# Editing a minibinder against a bacterial methylated-DNA–protein-cysteine methyltransferase

Target methyltransferase: MTTQILVSRFPSPVGPLSLATVDDQLVHLDFDDNEERMHMLQKRRFRQPEWREQPNSAPGTIIEWLDAYFSGVIKPLPWKDIRLTGTEFQQQVWQGLTGIPAGEHRSYSALANTLGNPKAVRAVARANALNPIAILIPCHRVIGANGTLTGYAGGLERKAWLLDHESRNLKRV

Starting binder: MDELYRAFRRYYPRAERLFDRIRRRLGGYTREEAIEALALDFVAKNPELFDDDSVDEPTYEELERRVDAFLERKLSQ

Modelled complex:
Amino acid sequence: MTTQILVSRFPSPVGPLSLATVDDQLVHLDFDDNEERMHMLQKRRFRQPEWREQPNSAPGTIIEWLDAYFSGVIKPLPWKDIRLTGTEFQQQVWQGLTGIPAGEHRSYSALANTLGNPKAVRAVARANALNPIAILIPCHRVIGANGTLTGYAGGLERKAWLLDHESRNLKRV
Amino acid sequence: MDELYRAFRRYYPRAERLFDRIRRRLGGYTREEAIEALALDFVAKNPELFDDDSVDEPTYEELERRVDAFLERKLSQ
């Protein structure tokens, strides 16, 4: 059977975001210059995917989360409206990323240690780079051991912006 | 990742302008840190080569042409 993947846009300070939704669950969030990346990551996760531009197709809770985030408020993730596509290991890494508080960062080795697999630093870095849901799954919060920003699918400028936003603009809860 | 880092080191003279861009924008990057940043950006932009569904990482020979093309695209930006 054909899987409908609905794409909508969200304007943001880091440029338009592309949101991909399947069965009312967010499966991908990327920057608008990464459409090819989004298609390549998701096309083998779904049977006969058909991509369709559909305004307002993203779950309302995701839109509310993003609005809050860019205004400086971190809400709990609406997990029921998120569908992680990937291997069990990838999902463990991505879920582990959500344990890094906004305004903080971790090294790849620290993340690997937290996941109980300290020898898997390279595999953790690879899974981090393949994160399908930017911002909500905070792969931007993992940096080099000596404090340097490392690669980011959205580019180092967006990574720096997100980290600065989280460090300077968060409102007290 | 070893073969990917090897490919980027091979092409470092061509990547030097990107390295200088990284240093000017973000400050404090060493050559090795810039190579790491570019390599992980490559992984993020070429997910079909690095998805965990693949048991083996690509060989240096498989990566060489793709790394060259990736650097050309980045330099044109």

All structures and outcomes here are a model's predictions, plausible but unconfirmed by experiment.

## E to Y at position 36, P to D at position 47

Q: How do these edits to binder helices 2 and 3 fare against the starting design?

A: The candidate scores below it, so the start remains the reference, meaning the best design so far. Binder E36 grazes target T150, while P47 rests against target R37, M40 and L41. The candidate cannot be placed reliably, but a charged aspartate may suit that largely nonpolar patch poorly.

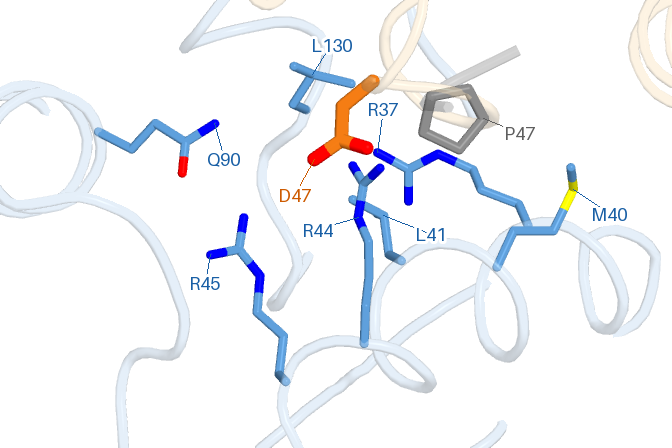
P to D at position 47 (old side chain gray, new orange) near target R37, M40 and L41 (blue). Each close-up shows one of several predicted models, with close polar atoms joined by dashes; the text follows the consensus of the predictions, so the two can differ.

## A to N at position 44, E to D at position 48

Q: What follows from a larger residue in helix 2 and a shorter acid in helix 3?

A: Computed binding goes down, and both edits are dropped. Binder A44 fits against target A129 and A153, and E48 lies on target M40. Polar asparagine may be unwelcome between those alanines, though the new pose is too uncertain to tell.

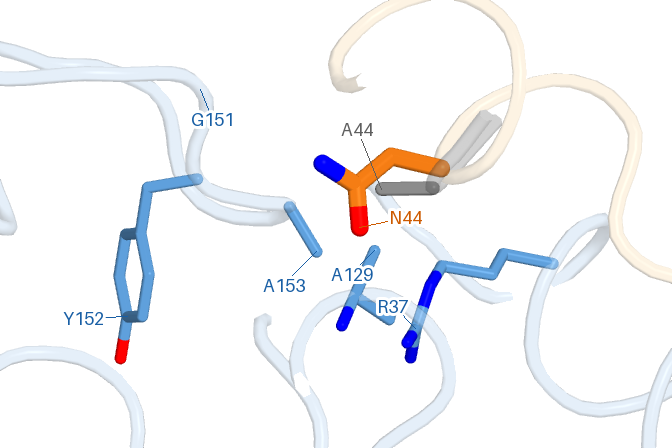
A to N at position 44, with target R37, A129 and A153.

## Y to F at position 29, F to W at position 50

Q: How do these aromatic exchanges in the first loop and helix 3 compare?

A: They are predicted to be damaging, and the reference stands. Binder Y29 touches target T148 and hydrogen-bonds to the target's L149 backbone, while F50 leans on target R126. No dependable pose emerges. Losing the tyrosine hydroxyl could matter, as could tryptophan's bulk.

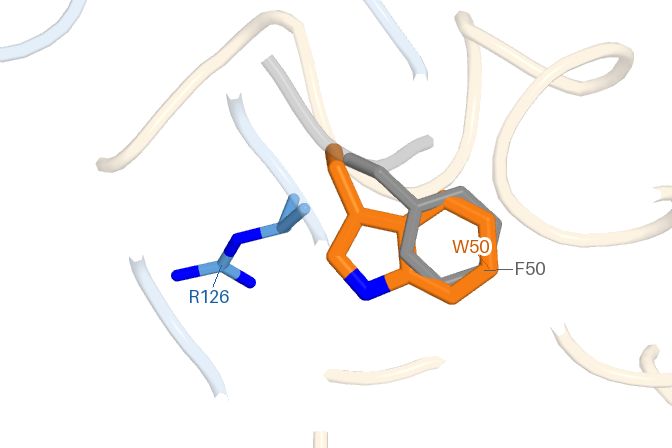
F to W at position 50, beside target R126.

## E to V at position 36, F to L at position 50, D to M at position 53

Q: What do these nonpolar replacements in helix 2, helix 3 and the following loop do?

A: The candidate is inferior by the score and is set aside. In the reference, F50 meets target R126, while E36 and D53 only brush target T150 and T87 respectively. Without a trustworthy new pose, the cause stays open.

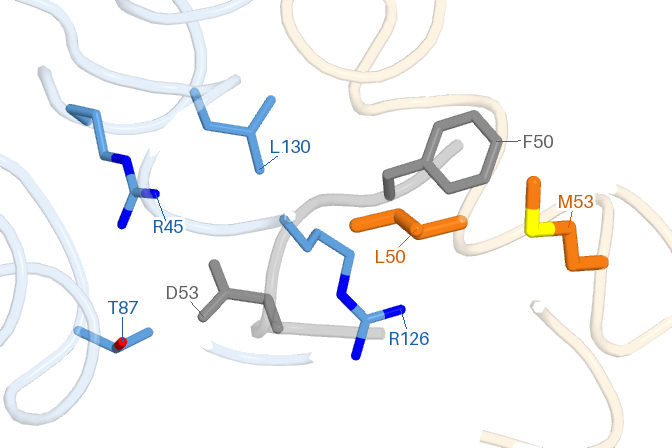
F to L at position 50 and D to M at position 53, with target T87 and R126.

## D to E at position 53, E to R at position 64

Q: What comes of lengthening a loop acid and reversing a charge in helix 4?

A: The modelled interface improves, making this the reference. Binder E53 settles against target T87, which D53 hardly reaches. R64, replacing a residue with no steady contact, lies against target R122 despite their like charges.

Binder E61 takes over from D2 in a salt bridge to target R122, Y60 replaces F50 against target R126, and L18 meets target L156. The gain may come from this reorganization, and neither edit can claim it alone.

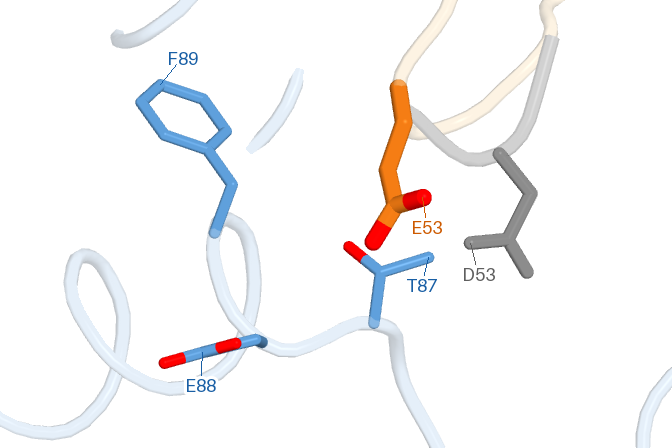
D to E at position 53, with target T87, E88 and F89.

## F to M at position 50, E to Q at position 61

Q: What if helix 3 loses a ring and helix 4 a charge?

A: The candidate scores below the reference and is discarded. Position 50 makes only slight contact either way. Neutral Q61 loses the salt bridge to target R122, and binder R64 leaves that arginine too, suggesting that the acid helps the two positive charges sit together.

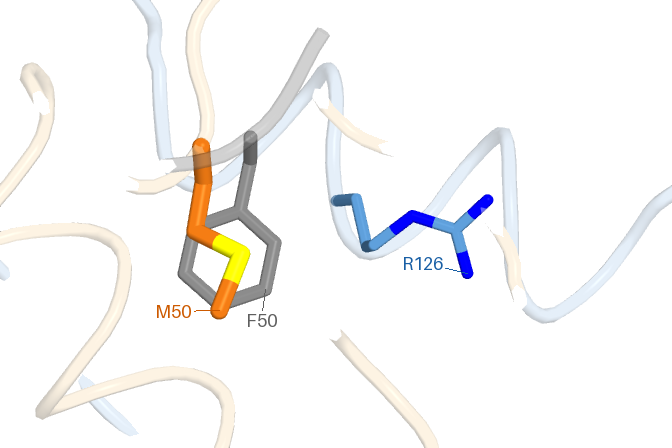
F to M at position 50, near target R126.

## E to W at position 48, E to Q at position 57

Q: How does replacing these acids in helices 3 and 4 turn out?

A: Computed binding falls, so both acids stay. Binder W48 lies against target E36 and M40, but E48's backbone hydrogen bond to target R44 is gone. Q57 gives up the salt bridge to target R126. The added packing apparently fails to repay these losses.

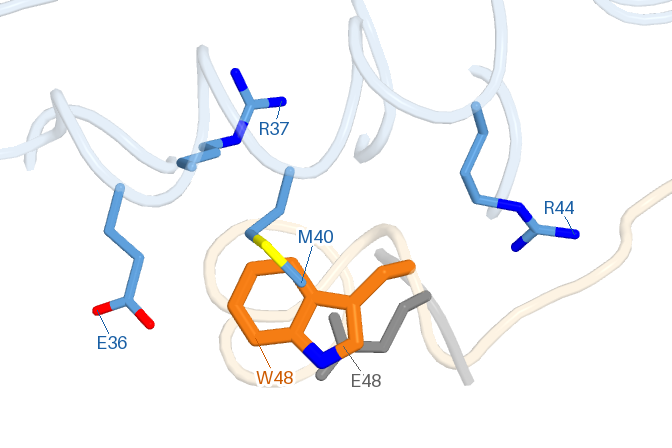
E to W at position 48, with target E36, M40 and R44.

## Y to F at position 29, D to N at position 41, E to N at position 53

Q: What is the effect of removing a hydroxyl and two charges from the loops and helix 2?

A: The modelled interface deteriorates, and the reference holds. Binder F29 loses the hydrogen bond to the target's L149 backbone and most of its packing. N41 remains marginal, and N53 hydrogen-bonds to target T87. The missing hydroxyl is a likely cause, though not isolated.

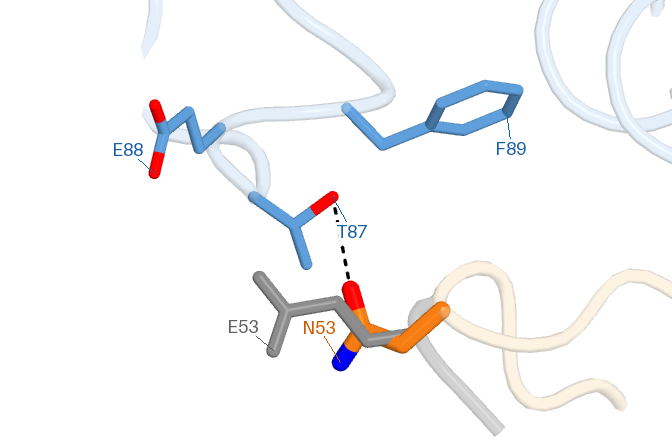
E to N at position 53, with target T87, E88 and F89.

## E to K at position 33, A to L at position 37

Q: How does helix 2 respond to a reversed charge and added bulk?

A: The candidate scores far below the reference and is rejected. Binder E33 hydrogen-bonds to target N146, and A37 lightly touches target L149, T150 and G151. The new placement is unreliable, but lysine cannot accept a hydrogen bond as glutamate does, and leucine may crowd the target loop.

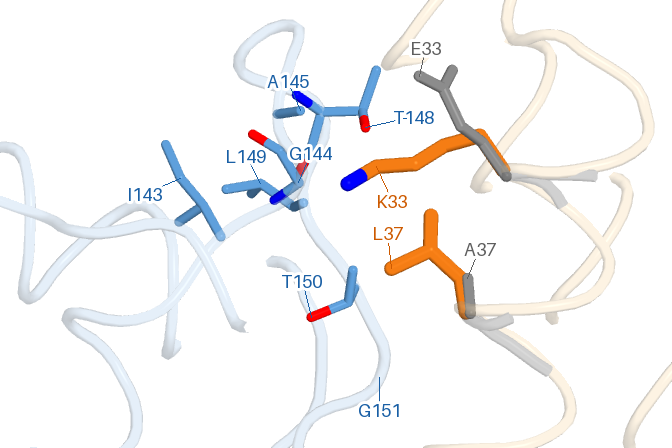
E to K at position 33 and A to L at position 37, along target T148 to G151.

## L to V at position 40, E to D at position 53

Q: What happens with shorter side chains in helix 2 and the later loop?

A: They are predicted to be tolerated, scoring about the same, and are not adopted. Binder V40 keeps target Y108 but trades target A125 and R126 for G151. D53 hydrogen-bonds to target T87 and touches target F89. Gains and losses may cancel.

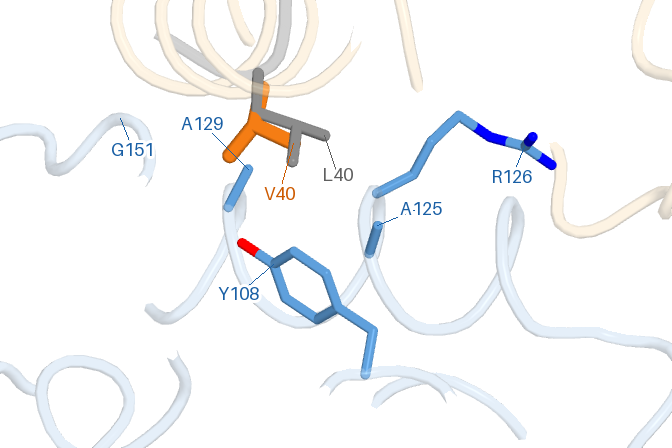
L to V at position 40, with target Y108, A125, R126 and G151.

## L to E at position 18, E to D at position 33, D to A at position 56

Q: How do these edits to helices 1, 2 and 4 fare?

A: Computed binding goes up, and all three enter the reference. Binder D33 preserves the hydrogen bond to target N146. E18 touches target L156 less than leucine does, and A56 just reaches target R126, whereas D56 has no steady partner. These contacts do not explain the gain.

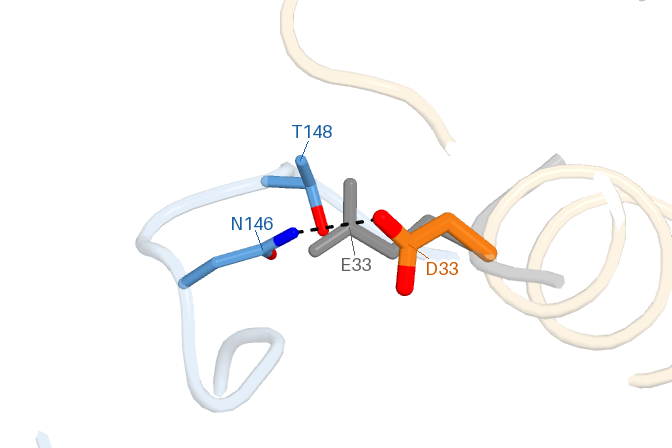
E to D at position 33, with target N146 and T148.

## K to M at position 45, L to V at position 63

Q: What do methionine in helix 2 and valine in helix 4 bring?

A: The pair is predicted to be advantageous and is kept. Binder K45's hydrogen bond to target N34 gives way to M45 packing against target R37 and A153, whose carbon atoms may suit a flexible nonpolar chain. Position 63 has no steady target contact before or after. Binder R14 also gains hydrogen bonds to the target backbone at Y152 and A153, as does E18 at target L156.

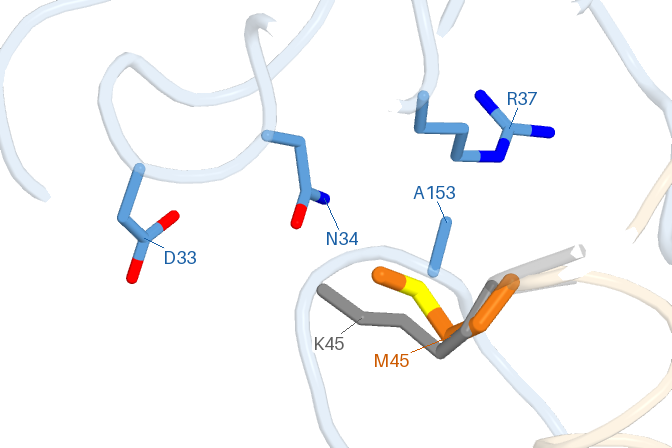
K to M at position 45, with target N34, R37 and A153.

## R to M at position 25, Y to D at position 60

Q: What if helix 1 loses a charge and helix 4 swaps a ring for an acid?

A: Computed binding drops sharply, leaving the reference unchanged. Binder R25 only skims target L156, E157 and A160, whereas Y60 lies against target R122 and R126. Aromatic rings pair well with arginines, so losing this one may be costly, but there is no reliable pose to check.

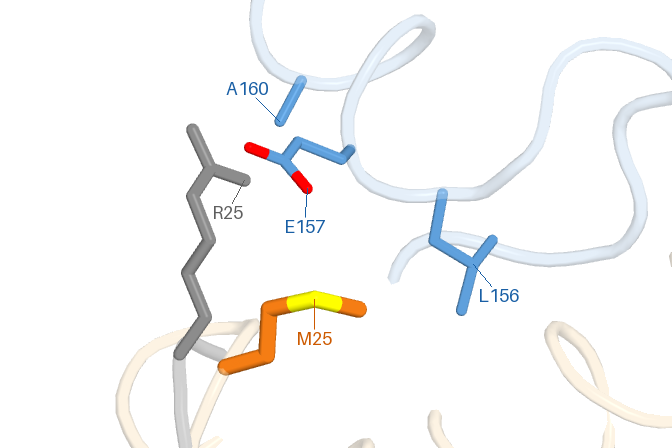
R to M at position 25, with target L156, E157 and A160.

## I to M at position 22, T to L at position 59

Q: How do these nonpolar replacements in helices 1 and 4 compare?

A: The candidate is superior by the score and becomes the reference. Binder M22 rests on target L156 just as I22 does, and neither residue at position 59 steadily touches the target. The contacts offer no clear reason, though leucine's greater helix preference could help.

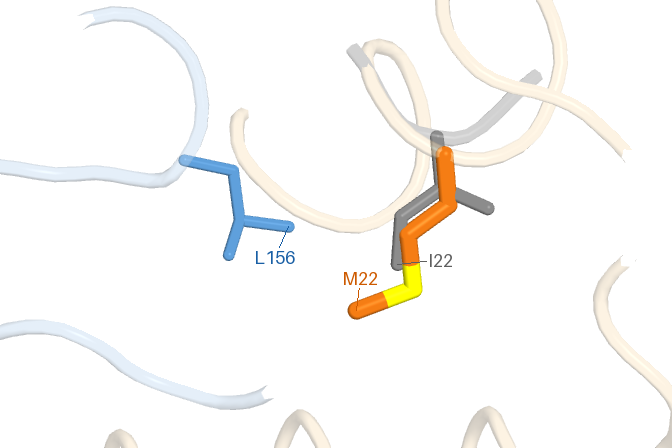
I to M at position 22, beside target L156.

## E to L at position 18, R to M at position 25

Q: What results from making helix 1 more hydrophobic?

A: The modelled interface deteriorates greatly, and neither edit is kept. Binder L18 loses the hydrogen bond to the target's L156 backbone, and M25 merely touches target E157, with which the reference's R25 forms a salt bridge. The binder shifts, also losing R14's hydrogen bonds and R21's salt bridge to target E157. These polar links probably position the helix together.

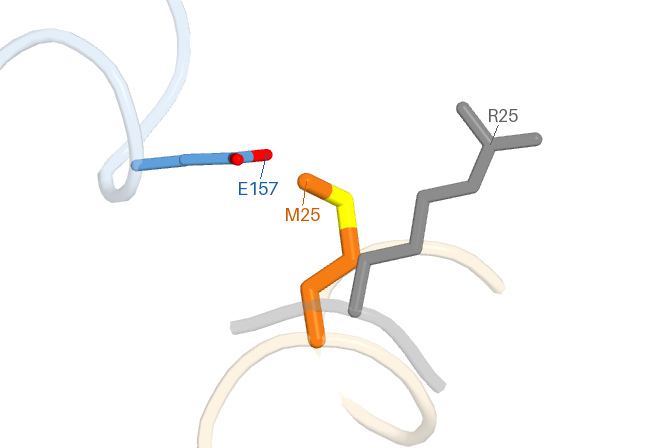
R to M at position 25, beside target E157.

## R to H at position 14, L to N at position 40, E to D at position 61

Q: Where do these edits to helices 1, 2 and 4 leave the candidate?

A: It scores far below the reference and is dropped. Binder D61 retains the salt bridge to target R122. H14, however, loses the bonds to the target's Y152 and A153 backbone, and polar N40 makes only faint contact where L40 fits against target Y108 and A125. Those two edits seem the likelier causes.

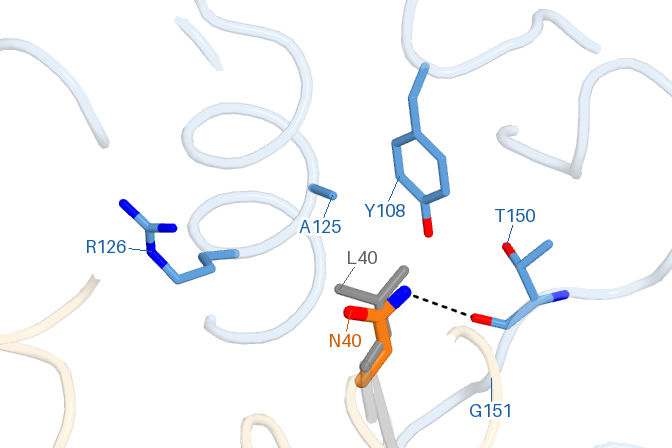
L to N at position 40, with target Y108 and A125.

## E to L at position 18, A to I at position 44

Q: What do branched nonpolar residues do at these sites in helices 1 and 2?

A: They are predicted to be severely damaging and are not retained. Binder I44 keeps alanine's contacts and adds target G151 and Y152. Yet L18 and M22 lose hold of target L156, and R14's hydrogen bonds vanish. Both candidates that restore L18 lose those bonds, suggesting that E18 supports R14, although crowding by I44 may contribute.

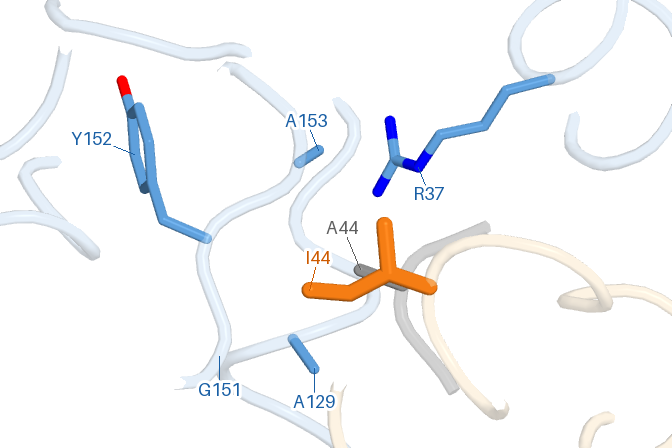
A to I at position 44, with target A129, G151, Y152 and A153.

## E to D at position 18, L to Q at position 26

Q: How does helix 1 fare with a shorter acid and a new amide?

A: Computed binding goes down, and the reference stays. Binder D18 touches target L156 without the hydrogen bond, perhaps for lack of reach. Q26 trades packing on target L156 for a hydrogen bond to target T148. It may displace binder Y29, which loses both its contact there and its bond to target L149.

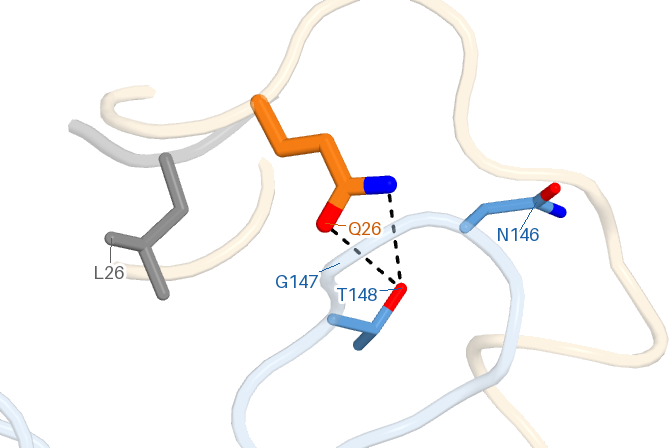
L to Q at position 26, with target N146, G147 and T148.

## The edits carried forward

The best design comes from the candidate with I to M at position 22 and T to L at position 59. It also inherits E18, D33, M45, E53, A56, V63 and R64, and scores far above the start.

Final binder: MDELYRAFRRYYPRAEREFDRMRRRLGGYTREDAIEALALDFVAMNPELFDDESVAEPLYEEVRRRVDAFLERKLSQ

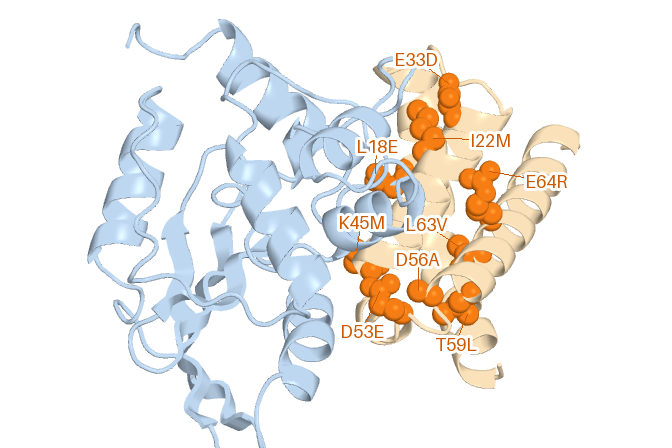
The final complex, with the target pale blue, the binder pale orange and side chains that differ from the start as orange spheres.

## What this target wants from a binder

In helix 1, the predictions favor long charged side chains: R14 and E18 to bond with the target backbone at Y152, A153 and L156, and R21 and R25 to pair with target E157. Nonpolar M22 and L26 cover target L156. Beyond them, the preference is for tyrosine at position 29, bonding to target L149, and an acid at position 33 for target N146.

In the middle of the binder, they favor nonpolar residues: small alanines at positions 37 and 44, leucine or valine at 40 against target Y108, V43 against target A129 and L130, M45 against target A153, and P47 against target M40 and L41. Target arginines are best met by acids and a ring, with binder D51 at target R45, and binder E57, Y60 and E61 around target R122 and R126.

The predictions disfavor neutralizing positions 57 or 61, removing the Y29 hydroxyl or Y60 ring, enlarging the two alanines, making positions 18 or 25 nonpolar, and making positions 26, 40 or 47 polar. Because every candidate combines edits, each single-position preference remains an inference.